User: The target is the ribosome maturation factor RimP C-terminal domain-containing protein from Aneurinibacillus migulanus: MGFKKAHMNRMSSVFQSHIGKNVKIKTKDRKIHEGYIEKIDNENVYVAVPRTKKAEKKIKTNGNRFRRRHFTSTVVPLTSIGAFWLD

The starting binder is a nanobody: QVQLQESGGGLVQAGGSLRLSCAASEHSSRIHTMGWFRQAPGKEREFVAAINWDDGSTYYADSVKGRFTISRDNAKRTQYLQMSSLKPEDTAVYYCAASRAVIDPSASEEYDYWGQGTQVTVSS

A model of the two together, with the target as the first chain:
Amino acid sequence: MGFKKAHMNRMSSVFQSHIGKNVKIKTKDRKIHEGYIEKIDNENVYVAVPRTKKAEKKIKTNGNRFRRRHFTSTVVPLTSIGAFWLD
Amino acid sequence: QVQLQESGGGLVQAGGSLRLSCAASEHSSRIHTMGWFRQAPGKEREFVAAINWDDGSTYYADSVKGRFTISRDNAKRTQYLQMSSLKPEDTAVYYCAASRAVIDPSASEEYDYWGQGTQVTVSS
């Protein structure tokens, strides 16, 4: 109970300090979400994920710049997260 | 290719103390979580303690809280587990583990690198 709550609080803090940065998230069911951190609330992190390989290429060539019409905002529940990387 | 090497295990009487060490073989600023797990004969491996490398926050299993202290020395790329007030039920092989990710520190499946283990035996 408190142990898992502390971990969720830490994840929230890390995500909040890295809004606008790249993230790779692996969920407990082994799905991968890779994109930019858009925002976070008490339950979810919101990640801008490229819709196509063309949008993925734009992320790699333009660094931090992205355009909303080339990305899908994906909602990832904090409780579903097994691991994440900020590089 | 992070390699982890445990040391400091041994035989100790109940009520005694031991300090385990776990050294990483490479200079890596990318390790984010380090922890200790243990496995007694006939039992499943269980979480003992962990430390987040960036802010030093610590986590302990209830069975060791107040008796064990995890710490780190960033310059030596080493974490330590100070074990005090040892009991026969603490007898186990202790494993050091590490992950490059931000993980639930009690989730053994999320750790990528494991040491070979060091035996701790607590006699009555």

Where do they meet?

Reply: On the target's helical side, R10 forms salt bridges with binder D54 and D55 and meets binder H32 and N52, while target F3 and H7 touch CDR3. On the strand side, CDR3 lies along target G82 to W85, and binder E110 pairs with target K26. Numbering is sequential along each chain, with no antibody scheme. Every structure, gain, loss and neutral effect here is computed rather than measured.

User: The first candidate combines N52->L, D104->Y and S106->D. Do they leave affinity intact?

Reply: Predicted affinity actually rises sharply, and this becomes the baseline. In CDR3, Y104 trades the aspartate's backbone hydrogen bond to target H7 for packing against target K4, H7 and K28. Binder 52 still meets target R10 and binder 106 still meets target F3, while binder E110 leaves target G82. The broad tyrosine ring may help, but no single edit can take the credit.

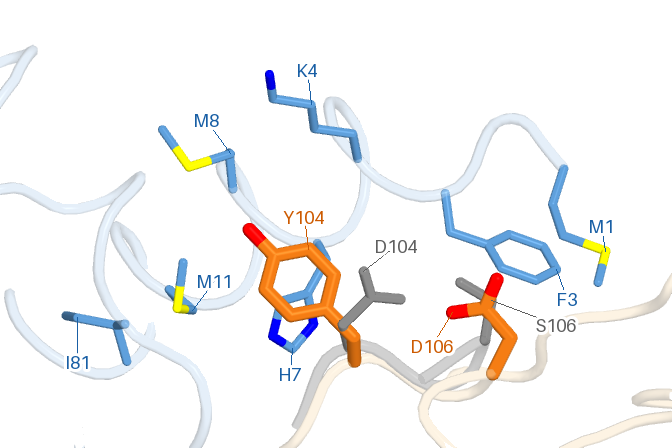
D104->Y and S106->D near target F3, K4 and H7, with old side chains gray, new ones orange and target residues blue. Here and below, any dashes link polar atoms that lie close in one sampled model; a bond that most other predictions lack is treated as absent in the text.

User: In the model, does D106->L tighten or loosen the complex?

Reply: It loosens the modelled complex greatly. CDR3's D106 rests against target F3, and with leucine no reliable binding pose emerges. A hydrophobic side chain would seem to suit phenylalanine, so that contact doesn't explain the loss.

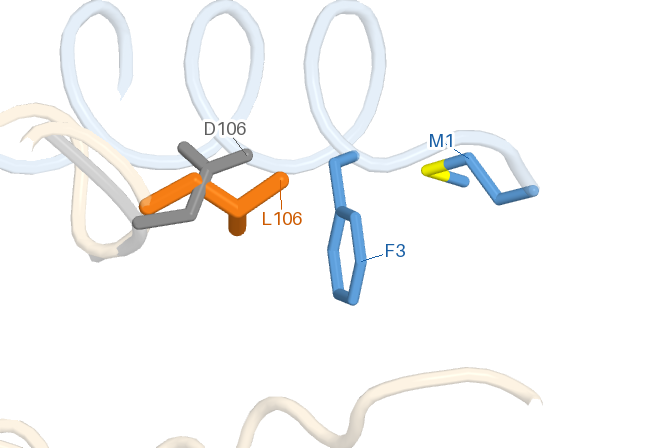
D106->L beside target M1 and F3.

User: Sort R100->K into one of three bins: stronger binder, weaker binder or no change.

Reply: No real change is predicted, so R100 stays. Either side chain at this CDR3 position only grazes target W85, and both are positive, so the interface probably sees little difference.

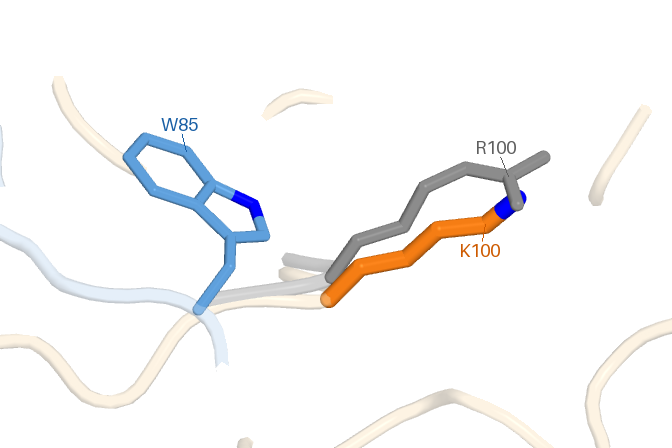
R100->K beside target W85.

User: Does A101->V make a better or a worse binder?

Reply: A much worse one, by prediction. A101 in CDR3 sits against target W85, and the valine version cannot be placed with confidence. There may be room for a methyl group here but not for a branched side chain.

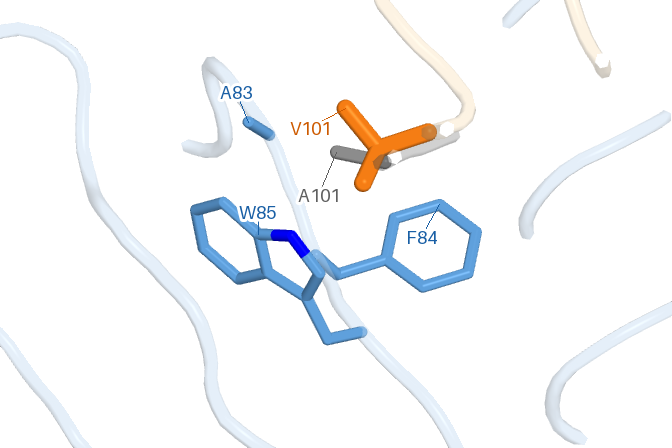
A101->V with target A83, F84 and W85.

User: Is Y104->R harmful or helpful to the complex?

Reply: Harmful in the model, so tyrosine stays. Arginine keeps the packing with target K4 and H7, reaches target F3 and adds a backbone hydrogen bond to H7. Binder D62 and E110 also pick up target M1 and G82. But its positive charge lies near target K28, and repulsion plausibly outweighs those additions.

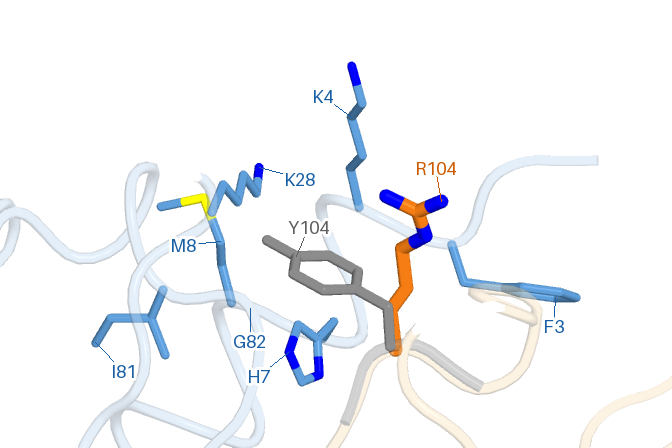
Y104->R among target F3, K4, H7 and K28.

User: Does Y59->E improve complementarity at the interface?

Reply: No, predicted binding worsens greatly. Y59 in CDR2 covers target F3 and A6, while the glutamate candidate finds no dependable pose. A carboxylate is probably a poor substitute for a ring on that nonpolar patch.

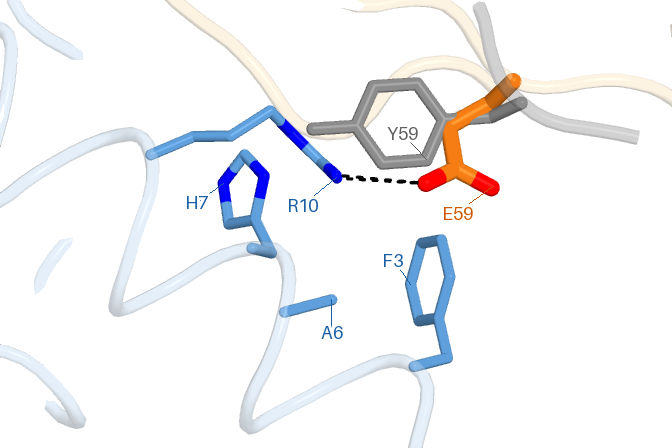
Y59->E near target F3, A6, H7 and R10.

User: Does Y104->H leave affinity intact?

Reply: No, predicted affinity drops steeply. The tyrosine's packing against target K4, H7 and K28 gives way to an uncertain pose. Histidine is smaller and more polar, which suggests that aromaticity alone is not enough.

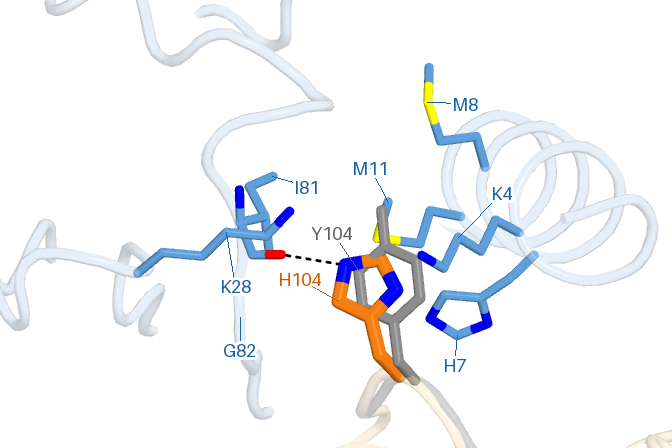
Y104->H among target K4, H7 and K28.

User: Does I103->F tighten or loosen the modelled complex?

Reply: It loosens the modelled complex substantially. Both CDR3 residues touch target A83, but phenylalanine lacks the backbone hydrogen bond to target H7, which binder Y104 now makes. Binder F47 and D106 also lose target F3, so the larger ring may be displacing the loop.

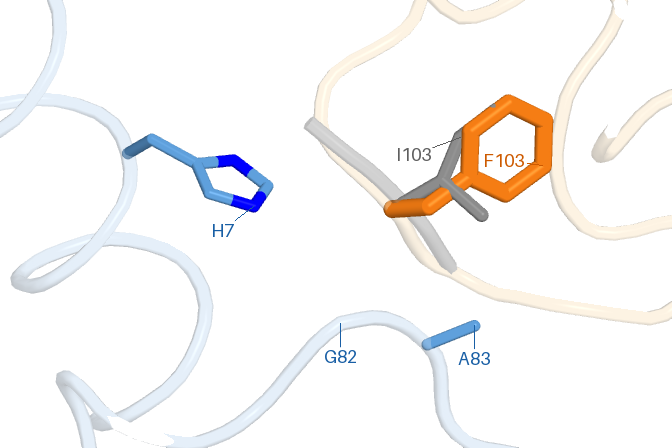
I103->F with target H7, G82 and A83.

User: Which bin takes D54->Y: stronger, weaker or no change?

Reply: No appreciable change in predicted binding, so D54 stays. In the baseline this CDR2 aspartate only brushes target R10 and V14. Tyrosine lies against target V14 and H18 and hydrogen-bonds to target S17, yet the added contacts bring no evident benefit.

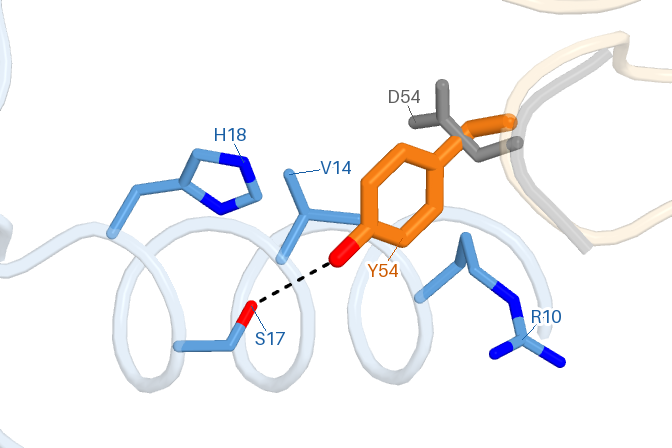
D54->Y near target R10, V14, S17 and H18.

User: Is the binder better or worse with I103->D?

Reply: Far worse, as predicted. Isoleucine contacts target A83 and makes a backbone hydrogen bond to target H7, whereas aspartate leaves the binder without a convincing placement. Burying a charge against a nonpolar surface is a likely cost.

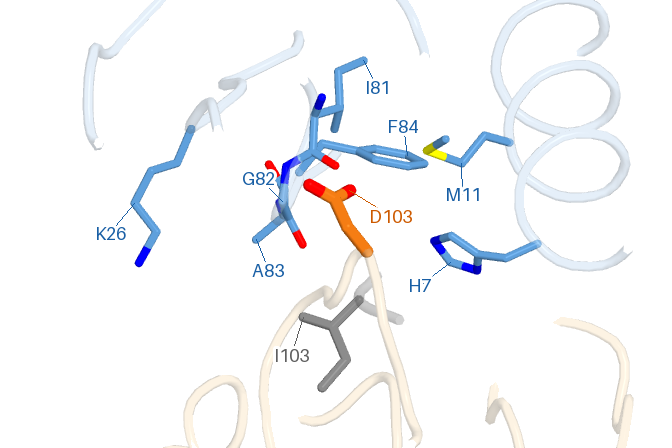
I103->D laid onto the baseline's pose, near target H7, M11 and A83.

User: Is L52->M harmful or helpful?

Reply: Helpful in the model, and this candidate becomes the baseline. Both CDR2 side chains lean on target R10. Unbranched, flexible methionine may fit the arginine more comfortably, though the contacts show no difference.

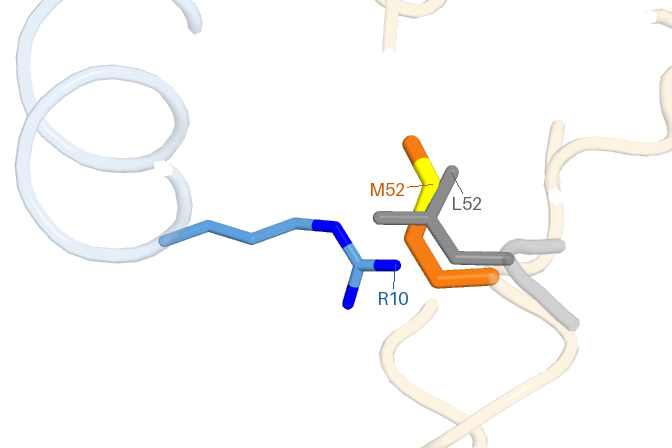
L52->M beside target R10.

User: Does R100->F improve complementarity?

Reply: No, predicted binding is about the same, and R100 stays. Phenylalanine skims target W85 just as arginine does, so offering a ring to the tryptophan yields no close packing from this position.

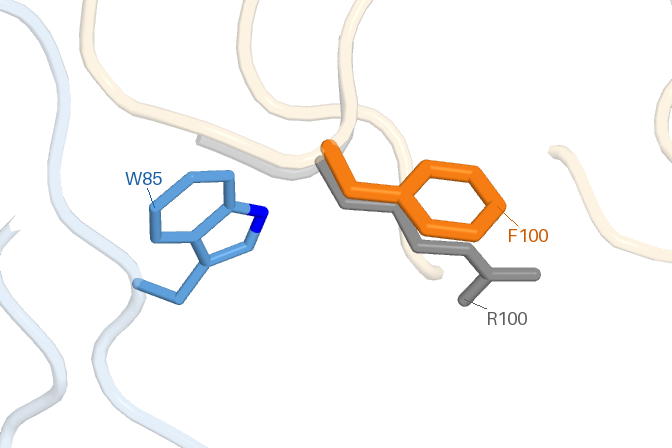
R100->F beside target W85.

User: Do V102->I, Y104->T and E110->K together leave affinity intact?

Reply: No, predicted affinity falls heavily, with no trustworthy pose. In the baseline's CDR3, V102 pairs backbone to backbone with target F84, Y104 meets target K4, H7 and K28, and E110 forms a salt bridge with target K26. Reversing that charge and removing the ring are both plausible costs, but the three effects cannot be separated.

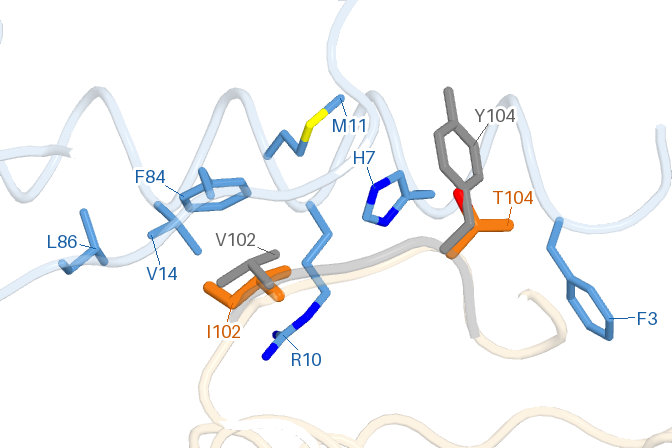
V102->I and Y104->T near target H7, R10, M11 and F84.

User: Does V102->N alone tighten or loosen the complex?

Reply: It loosens the computed complex greatly. Asparagine keeps both the backbone bond and the packing with target F84 and adds a hydrogen bond to target R10, while binder Y59 and P105 gain target H7. These contacts don't explain the loss, though stripping water from a polar amide may cost more than the new bond repays.

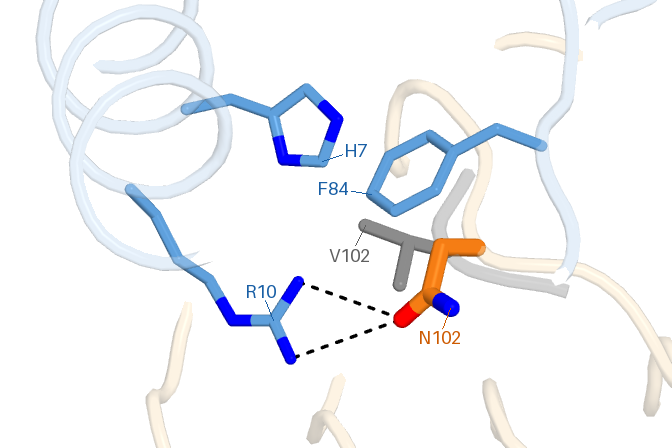
V102->N with target H7, R10 and F84.

User: Sort the combination of R30->N, M52->Y and Y104->E: stronger, weaker or no change?

Reply: Much weaker, by prediction. CDR1's position 30 loses its packing and salt bridge with target D87. Binder Y52 keeps target R10 and hydrogen-bonds to target H7. Binder E104 keeps target H7 and forms a salt bridge with target K28, but gives up target K4. Elsewhere, binder E110 gains target G82 and binder I103 loses its backbone bond to target H7. The new polar contacts apparently don't compensate, and no one edit can be blamed.

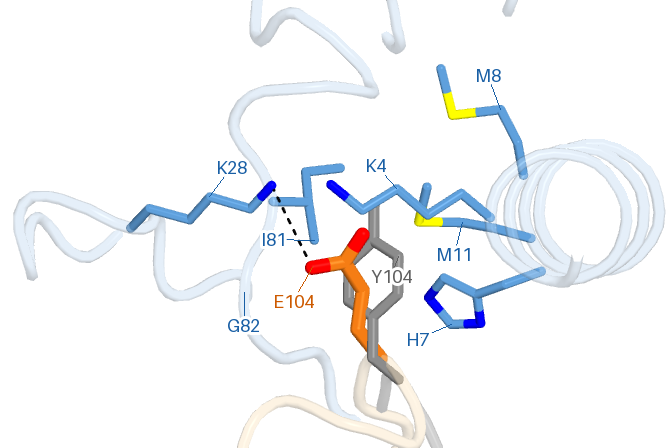
Y104->E among target K4, H7 and K28.

User: Does M52->A make a better or a worse binder?

Reply: A better one in the prediction, and it becomes the baseline. Alanine still touches target R10. That arginine loses its salt bridge with binder D55 but gains a backbone hydrogen bond with binder H32 and packing with binder V102. The small side chain may let it settle differently, although size alone doesn't explain why methionine beats leucine.

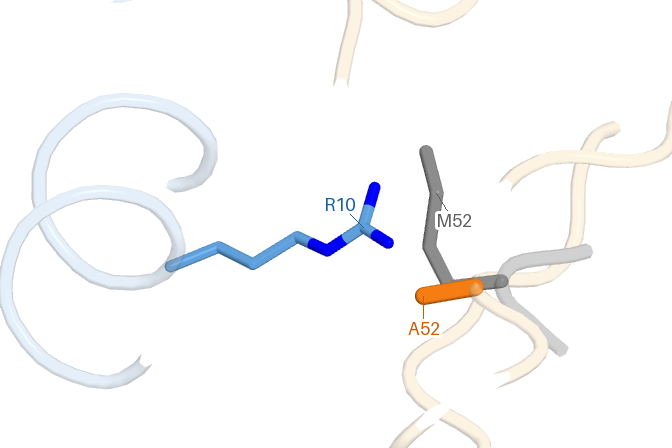
M52->A beside target R10.

User: Is Y104->V harmful or helpful?

Reply: Very harmful in the model. Tyrosine spans target H7 and K28, while valine reaches only H7. Target R10 regains binder D55 but loses its backbone bond with binder H32, and binder Y59 leaves target A6. Valine is probably too short to bridge the site.

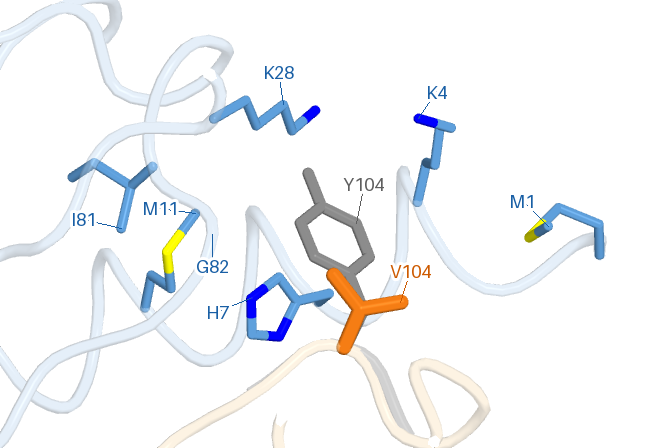
Y104->V among target K4, H7 and K28.

User: Which design comes out best, and what does this target want from a binder?

Reply: The best carries N52->A, D104->Y and S106->D, and is predicted to bind far better than the start, with a confidently modelled interface: QVQLQESGGGLVQAGGSLRLSCAASEHSSRIHTMGWFRQAPGKEREFVAAIAWDDGSTYYADSVKGRFTISRDNAKRTQYLQMSSLKPEDTAVYYCAASRAVIYPDASEEYDYWGQGTQVTVSS

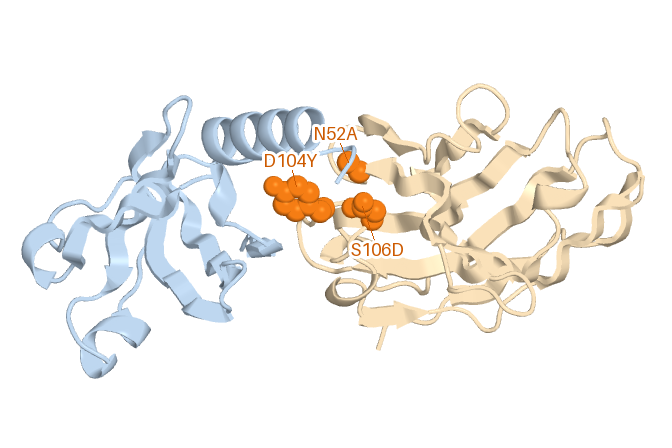
The whole final complex, with the target pale blue, the binder pale orange and side chains that differ from the start as orange spheres.

The predictions favor a compact, nonpolar stretch of CDR3 along the target's strand: A101 on target W85, V102 backbone-paired with target F84, and I103 on target A83. They prefer tyrosine at binder 104, spanning target H7 and K28, over arginine, histidine or valine. Around target F3 they favor keeping binder Y59 and D106, with binder F47 and P105 completing the patch. Beside target R10, alanine does best at binder 52. Binder D54 and E110 form salt bridges with target R10 and K26, though neither is shown to be essential.

The predictions argue against extra bulk at binder 101 or 103, a polar amide at 102, acids at 59 or 103, and leucine at 106. Binder 54 and 100 tolerate the edits tried without gaining from them. Overall, the modelled site appears to reward fitting size and polarity more than additional contacts.